A tryptophan on a strand, with a phenylalanine two positions along, marks the site considered here on a DUF3558 domain-containing protein from Skermania sp. ID1734. Its partner is an 83-residue minibinder. All structures and outcomes below are predictions about the interface, untested by experiment.

Target sequence: MRRRLAVLSLAGVAAAISGCTGTSETGDVASGLAATSKPTTSLEAPAQNPPVSGPRMTFDPCLDVTNGFLQQAGLSEAKIKRWDFIGEPTSMLGCDYTTAEKTIMIRTGNDTYENQLVTDGALRHVKNTDLIKINGREGFIGPNRLGDEDCTAFLRTDYGYVVVNGGYRLSTNEVQRRGLDVCGEILRISTLIEPLLPR

Starting binder: MRFEYELYDVEVEPEPGNEEARRKFQKLKKVVAEAYGGEVPDEVTDEAMEAFLAENPAAARALFFFLLETHEQYGFRLRIRKR

Predicted starting complex, target first:
């Protein structure tokens, strides 16, 4: 990228906390105060060096997807919202893609894949025996317990996992009439994102 | 509704005025109770779920990660504060 970015190296910290100093980069100030997790509205990823417990998450669901992926997934015109949790004992980076017809939420986390299979599977009425391979990558998929119109896939990574979760923003009648299959859509999107994931 | 997980106080509620979120939030409480062996009355109050989660750390953990992954989908407001 541009060389000027090296200027930011240390910095960066400069305007740290003076708080609401009129800089349009006020987000930097807020993050200094938030040892606690807060949703963010910017696409910039949180720092992982000092505050992350566990392995670094080397995939960012907002920054590391490609325009090709977004187009093939039907997300090119999505409203994008980042939501991250940096904490203990694990962390999660998230990016929500909302279109008129569907919301797709992509998360990545550094808890173990096995813990997610046990923990999250219990709340989703998924058959944990519905293990799948997506381009050779281990994962599982199933509908969410809170609604038949939602589905979630988990994909293993070397630091933990990636989640592709989502559903249609259409009425049940419209989903039925159009023959839409939410888990088929989540599987399709998971297949599209899998090549972008680290090992 | 409020519960604790590890170092965090967690507050979650359906968006005010969102009837679908409120209905799904009631269902979420029942799903958690079912999955972790709690009592499952026709209506699980926030107070009952709070007490259940305080006694069942595995349930609190599962709910915590579920909310991190899905709260926007269901119109839940989620706040997390380090204790």
């Amino acid at each position: 990228m541009r060389r000027r970015l090296a200027v930011l190296s240390l910095a960066g910290v400069a305007a740290a906390i003076s708080g609401c100093t009129g800089t349009s980069e006020t987000g930097d100030v807020a993050s200094g105060l938030a040892a606690t997790s807060k949703p963010t509205t910017s696409l910039e990823a949180p720092a992982q060096n000092p505050p992350v417990s566990g392995p670094r998450m080397t995939f960012d669901p907002c920054l590391d997807v490609t325009n090709g992926f977004l187009q093939q997934a039907g997300l090119s015109e999505a409203k994008i919202k980042r939501w991250d949790f940096i904490g203990e004992p694990t962390s999660m980076l998230g990016c929500d893609y909302t279109t008129a017809e569907k919301t797709i939420m992509i998360r990545t986390g550094n808890d173990t894949y096995e813990n997610q299979l046990v923990t999250d599977g219990a709340l989703r009425h998924v058959k944990n025996t519905d293990l799948i391979k997506i381009n050779g990558r281990e994962g599982f998929i199933g509908p969410n317990r809170l609604g038949d119109e939602d589905c979630t896939a988990f994909l293993r990574t070397d630091y933990g996992y990636v989640v592709v979760n989502g559903g249609y923003r259409l009425s049940t009648n419209e989903v039925q009439r159009r023959g839409l299959d939410v888990c088929g859509e989540i599987l399709r999107i998971s297949t599209l994102i899998e090549p972008l994931l680290p090992r | 509704m409020r519960f604790e997980y590890e170092l965090y106080d967690v507050e979650v509620e359906p968006e005010p005025g969102n009837e679908e979120a409120r209905r799904k939030f009631q269902k979420l409480k029942k799903v958690v109770a079912e999955a972790y062996g709690g009592e499952v009355p026709d209506e699980v109050t926030d107070e009952a779920m709070e007490a259940f989660l305080a006694e069942n750390p595995a349930a609190a953990r599962a709910l915590f990660f579920f909310l991190l992954e899905t709260h926007e989908q269901y119109g839940f407001r989620l706040r997390i504060r380090k204790r």

The binder's Y8, F64, L68 and I80 gather around target F85, with L68 also reaching the tryptophan, W83. Its first and third helices meet target A122, L123 and L146, and the loop after the third helix hydrogen-bonds to target N144 and D150. Each mutant is made from, and compared with, the best design so far, called the incumbent.

## Mutant 1: E72P

Binder E72, in that loop, forms a salt bridge with target K81 but lies near the acidic D96. Proline is predicted to strengthen binding and is carried forward. It rests against target M105, and may help by removing charge repulsion and stiffening the loop.

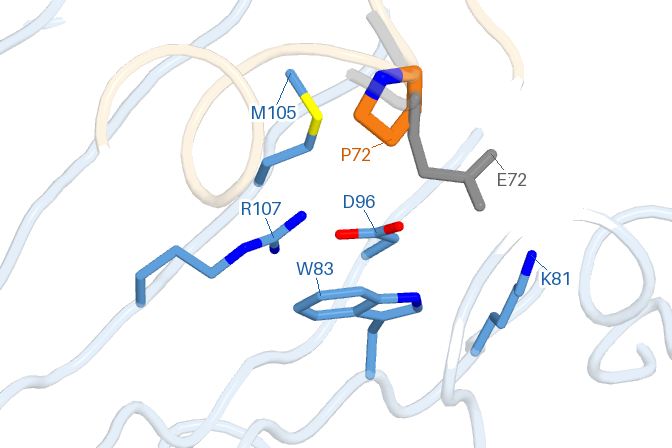
E72P, with the old side chain gray, the new one orange, and target K81, D96 and M105 among the blue residues. The close-ups each come from a single predicted structure, whose polar contacts are dashed; only those that persist from model to model count as bonds in the text.

## Mutant 2: Y8F, L28S, Y36F, Y74R

The binder's tyrosines all hydrogen-bond to the target: Y8 to the E88 backbone, Y36 to the T119 backbone, and Y74 to N144 and D150. Binder L28 touches target L146. Predicted binding is far weaker. R74 pairs with target D150, but the binder shifts and neither phenylalanine keeps its backbone bond, plausibly for lack of a hydroxyl.

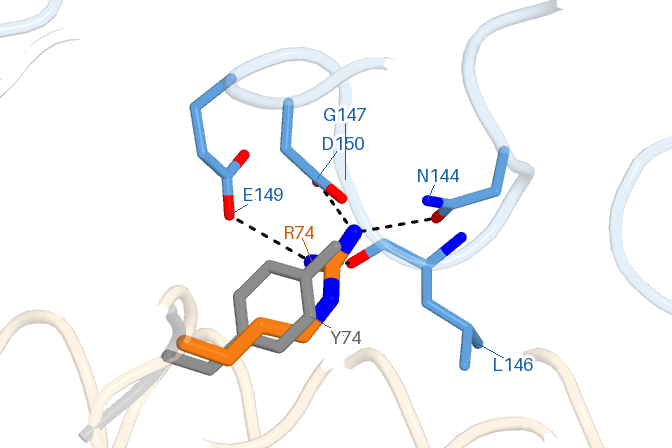
Y74R beside target N144, L146 and D150.

## Mutant 3: R79T

R79, on the binder's third strand, only grazes target S37. The change is predicted to be neutral, and the incumbent stays. Threonine finds no lasting partner, suggesting that this position contributes little.

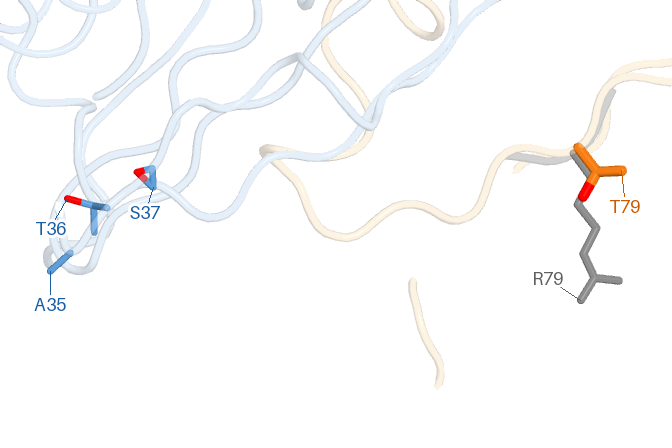
R79T near target A35, T36 and S37.

## Mutant 4: L28Q, V31I, A35I, L68V

On the binder's first helix, L28 meets target L146, V31 meets R145, and A35 skims A122 and L123. Binder L68 lies against target W83, F85 and M92. This mutant underperforms in silico. Both isoleucines add contacts, but the shorter V68 no longer reaches F85, a loss that may outweigh them.

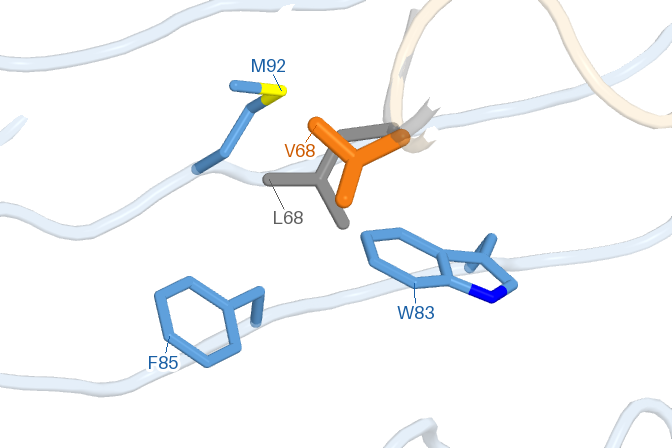
L68V with target W83, F85 and M92.

## Mutant 5: V31L, F65H, L78V, R79T

Binder V31 touches target R145 and L78 touches W83, while F65 lightly brushes the surface around target T90 and D111, and R79 grazes S37. The combination is predicted to be deleterious. L31 adds target L146, but V78 loses W83 and H65 remains loosely engaged. Reduced hydrophobic coverage is a possible cause, whereas R79T alone appears harmless.

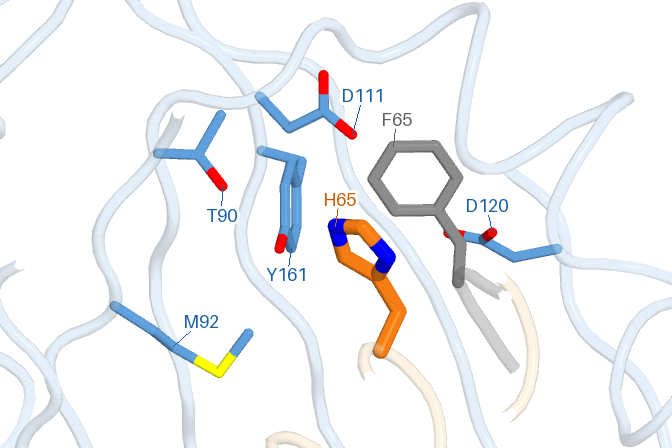
F65H among target T90, M92, D111 and D120.

## Mutant 6: Q73A

Binder Q73 extends from its loop to target M105 and D150. Predicted binding is weaker with alanine. It retains only a faint touch on M105 and the binder moves, so glutamine's reach and polar tip probably help seat the loop.

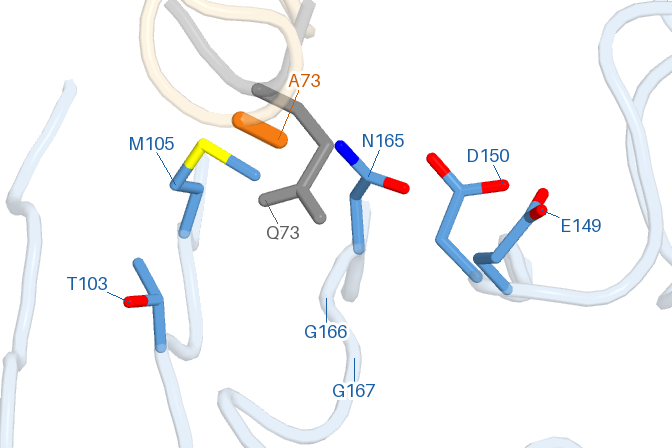
Q73A near target M105, D150 and N165.

## Mutant 7: E34V, Y36E

On the binder's first helix, E34 forms a salt bridge with target R145, while Y36 bonds to the T119 backbone and leans on A122. The pair is predicted to weaken binding greatly. Neither replacement holds a target contact, which likely leaves this end of the helix unanchored.

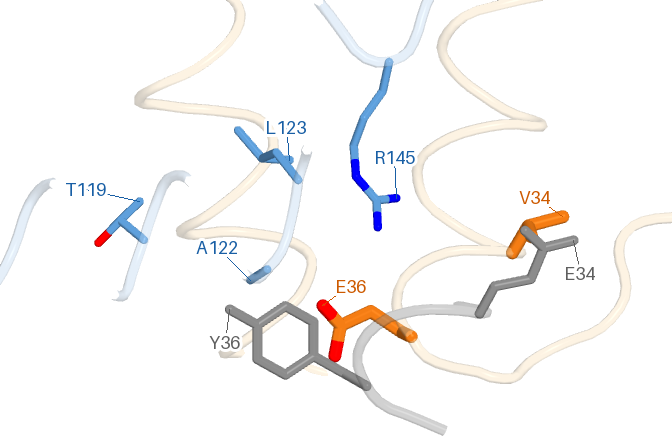
Y36E and E34V with target T119, A122, L123 and R145.

## Mutant 8: L28P, E34K, L68I, R77H

Binder L28 contacts target L146, E34 pairs with R145, and L68 covers W83, F85 and M92; binder R77 has no regular partner. The mutant underperforms severely in silico. Its placement is too uncertain to read new contacts, though proline could disrupt the first helix and lysine could repel R145.

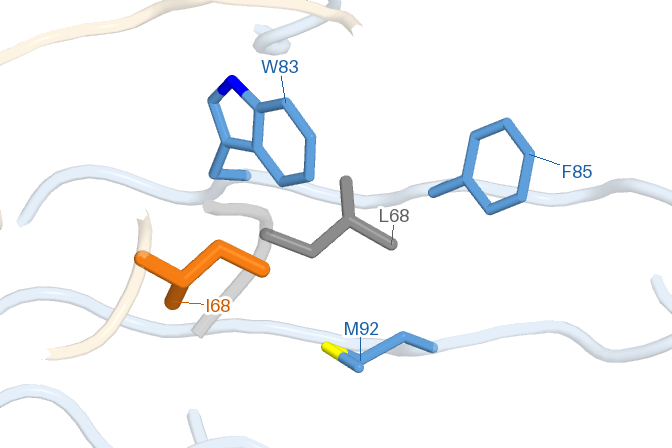
L68I laid onto the earlier design's pose, with target W83, F85 and M92.

## Mutant 9: Y36L, R61K, T70Y, R77N

Binder Y36 and R61 both hydrogen-bond to target T119, and R61 also pairs with D111. Binder T70 skims target M105, R124 and N165, while R77 stands clear. Together the changes are predicted to be deleterious. Y70 settles against target H125 and N165, but L36 disengages and K61 loses the arginine's bonds, apparently a poor exchange.

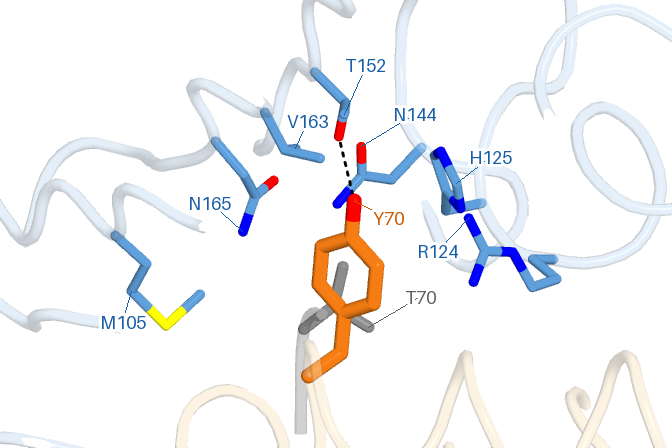
T70Y beside target R124, H125 and N165.

## Mutant 10: A62E, L68R

On the binder's third helix, A62 sits against target T119 and L123, and L68 against W83, F85 and M92. Predicted binding is much weaker. The binder shifts, with E62 losing T119 and R68 losing M92. Burying charges against these largely nonpolar patches is probably costly.

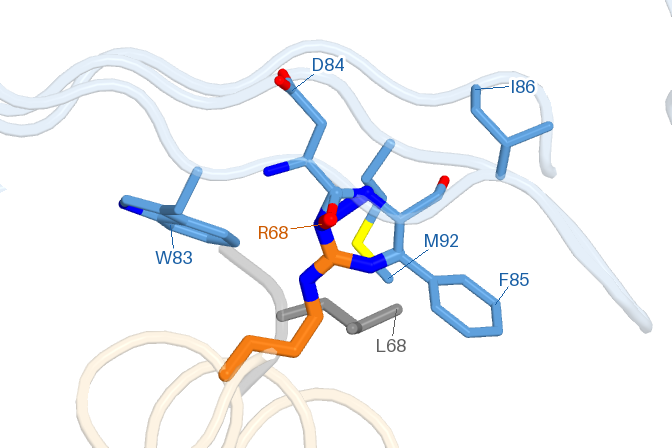
L68R with target W83, F85 and M92, the old binder laid onto the new pose.

## Mutant 11: L78F, I80M

From the binder's third strand, L78 touches target W83 and I80 touches F85. These changes are predicted to weaken binding. Both new side chains lie on W83, and position 80 gives up F85, suggesting that shape matters here as well as hydrophobicity.

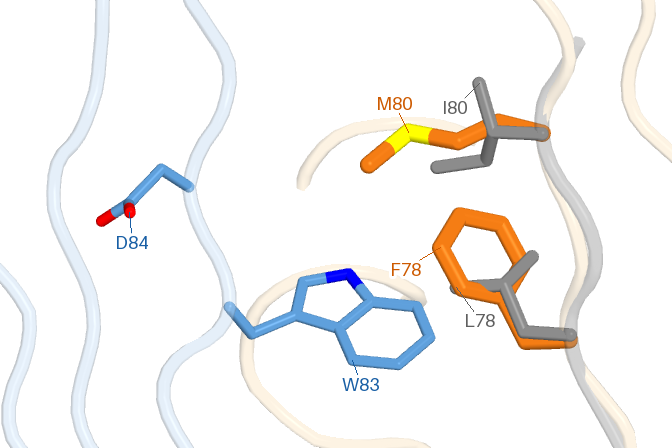
I80M and L78F with target W83 and D84, the old binder laid onto the new pose.

## Mutant 12: H71E, R79K

The binder's loop residue H71 only brushes target W83 in the incumbent, as R79 does S37. This mutant outperforms in silico, so both changes join E72P. The binder repositions, and E71 lies against W83 while its backbone bonds to target R107. K79 has no stable partner, so better seating of the loop is a plausible, though not isolated, cause.

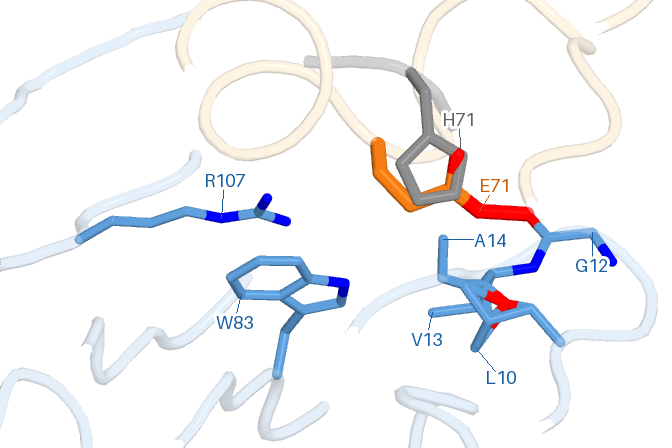
H71E with target W83 and R107, the old binder laid onto the new pose.

## Mutant 13: Y8F, E34Y, Q73N, R81L

Binder Y8 bonds to the target's E88 backbone, E34 pairs with R145, and Q73 now bonds to D150 and N165; binder R81 is unengaged. The set is predicted to be strongly deleterious. All those polar links disappear, and L81 adds no contact. The missing hydroxyl, lost charge and shortened amide side chain may each contribute.

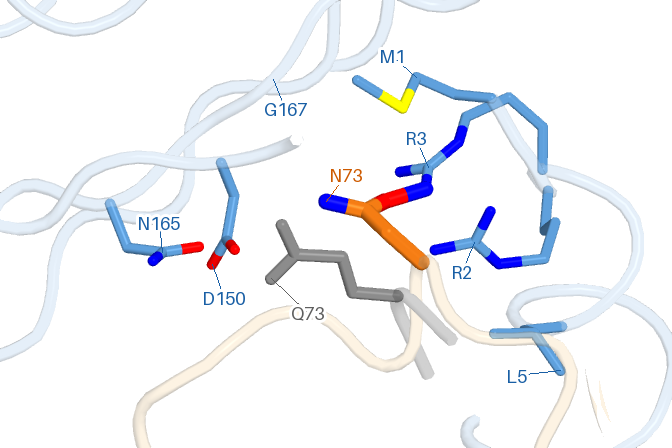
Q73N near target D150, N165 and G167.

## Mutant 14: F65Y, I80V

Binder F65 now rests on target T90, D111 and Q116, and I80 on target L33 and F85. Predicted binding is far weaker. Y65 gains a hydrogen bond to T90 and V80 keeps F85, but the binder shifts and its E71 leaves target W83. These contacts do not readily explain so large a decline.

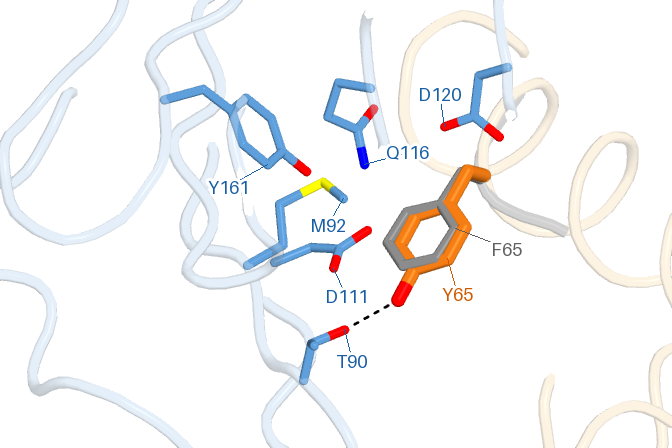
F65Y among target T90, M92, D111 and Q116.

## Mutant 15: R61Q, F66R, E69H, E71H

On the binder's third helix, R61 engages target D111, N115 and T119, F66 touches L123 and L146, and E69 pairs with R124 while lying near the acidic D120. Binder E71 contacts target W83 and R107. The combination is predicted to be beneficial and becomes the incumbent.

Q61 hydrogen-bonds to target N115. R66 forms a salt bridge with target D120 and bonds to the N144 backbone, despite the nearby positive R124. H69 fits against target R107, F154, Y161 and V163, hydrogen-bonding to Y161, and the restored H71 keeps the glutamate's contacts. Better charge matching around D120 and fuller packing at position 69 may explain the gain, but no single change can be credited.

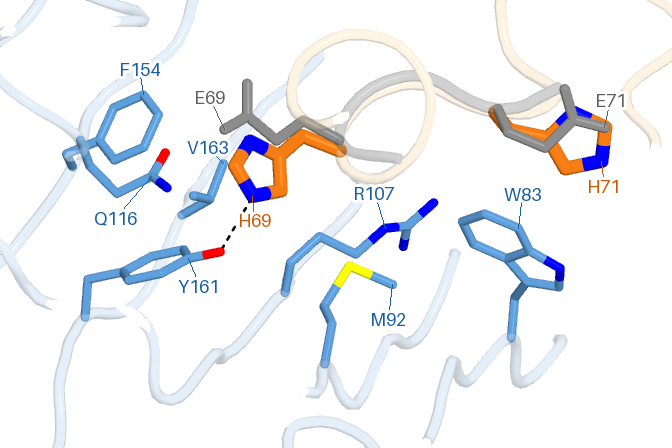
E69H and E71H with target W83, R107, F154, Y161 and V163.

## What this target wants

Mutant 15 is the best design overall, with far stronger predicted binding than the start. It carries R61Q, F66R, E69H, E72P and R79K.

Final binder: MRFEYELYDVEVEPEPGNEEARRKFQKLKKVVAEAYGGEVPDEVTDEAMEAFLAENPAAAQALFFRLLHTHPQYGFRLKIRKR

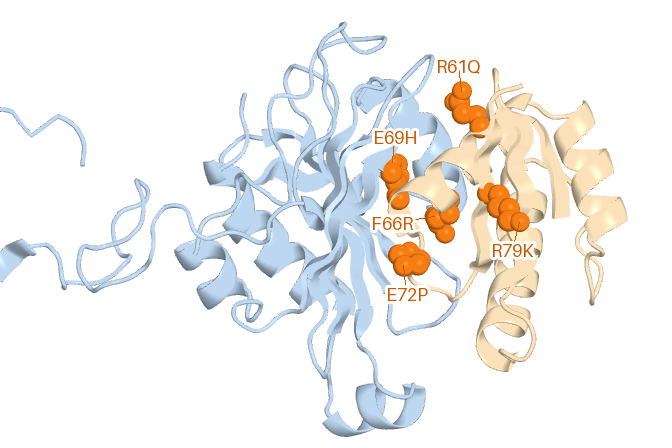
The final complex, with the target pale blue, the binder pale orange, and side chains that differ from the start as orange spheres.

The predictions favor hydrophobic cover for target W83 and F85, supplied by binder F64, L68 and I80, and a small residue at binder position 62 against target L123. Around these they favor polar groups with enough reach: binder tyrosines at 8 and 36 for the target backbone, E34 for target R145, and Q73 and Y74 for target D150. Proline is favored at binder position 72, and Q61, R66 and H69 are favored as a group, alongside H71 and the retained F65.

The predictions argue against trimming Q73. Less directly, since these changes come in combinations, they also disfavor removing the tyrosine hydroxyls, breaking the E34 salt bridge, placing charges at binder positions 62 and 68, and reshaping the hydrophobic side chains at 65, 68, 78 and 80.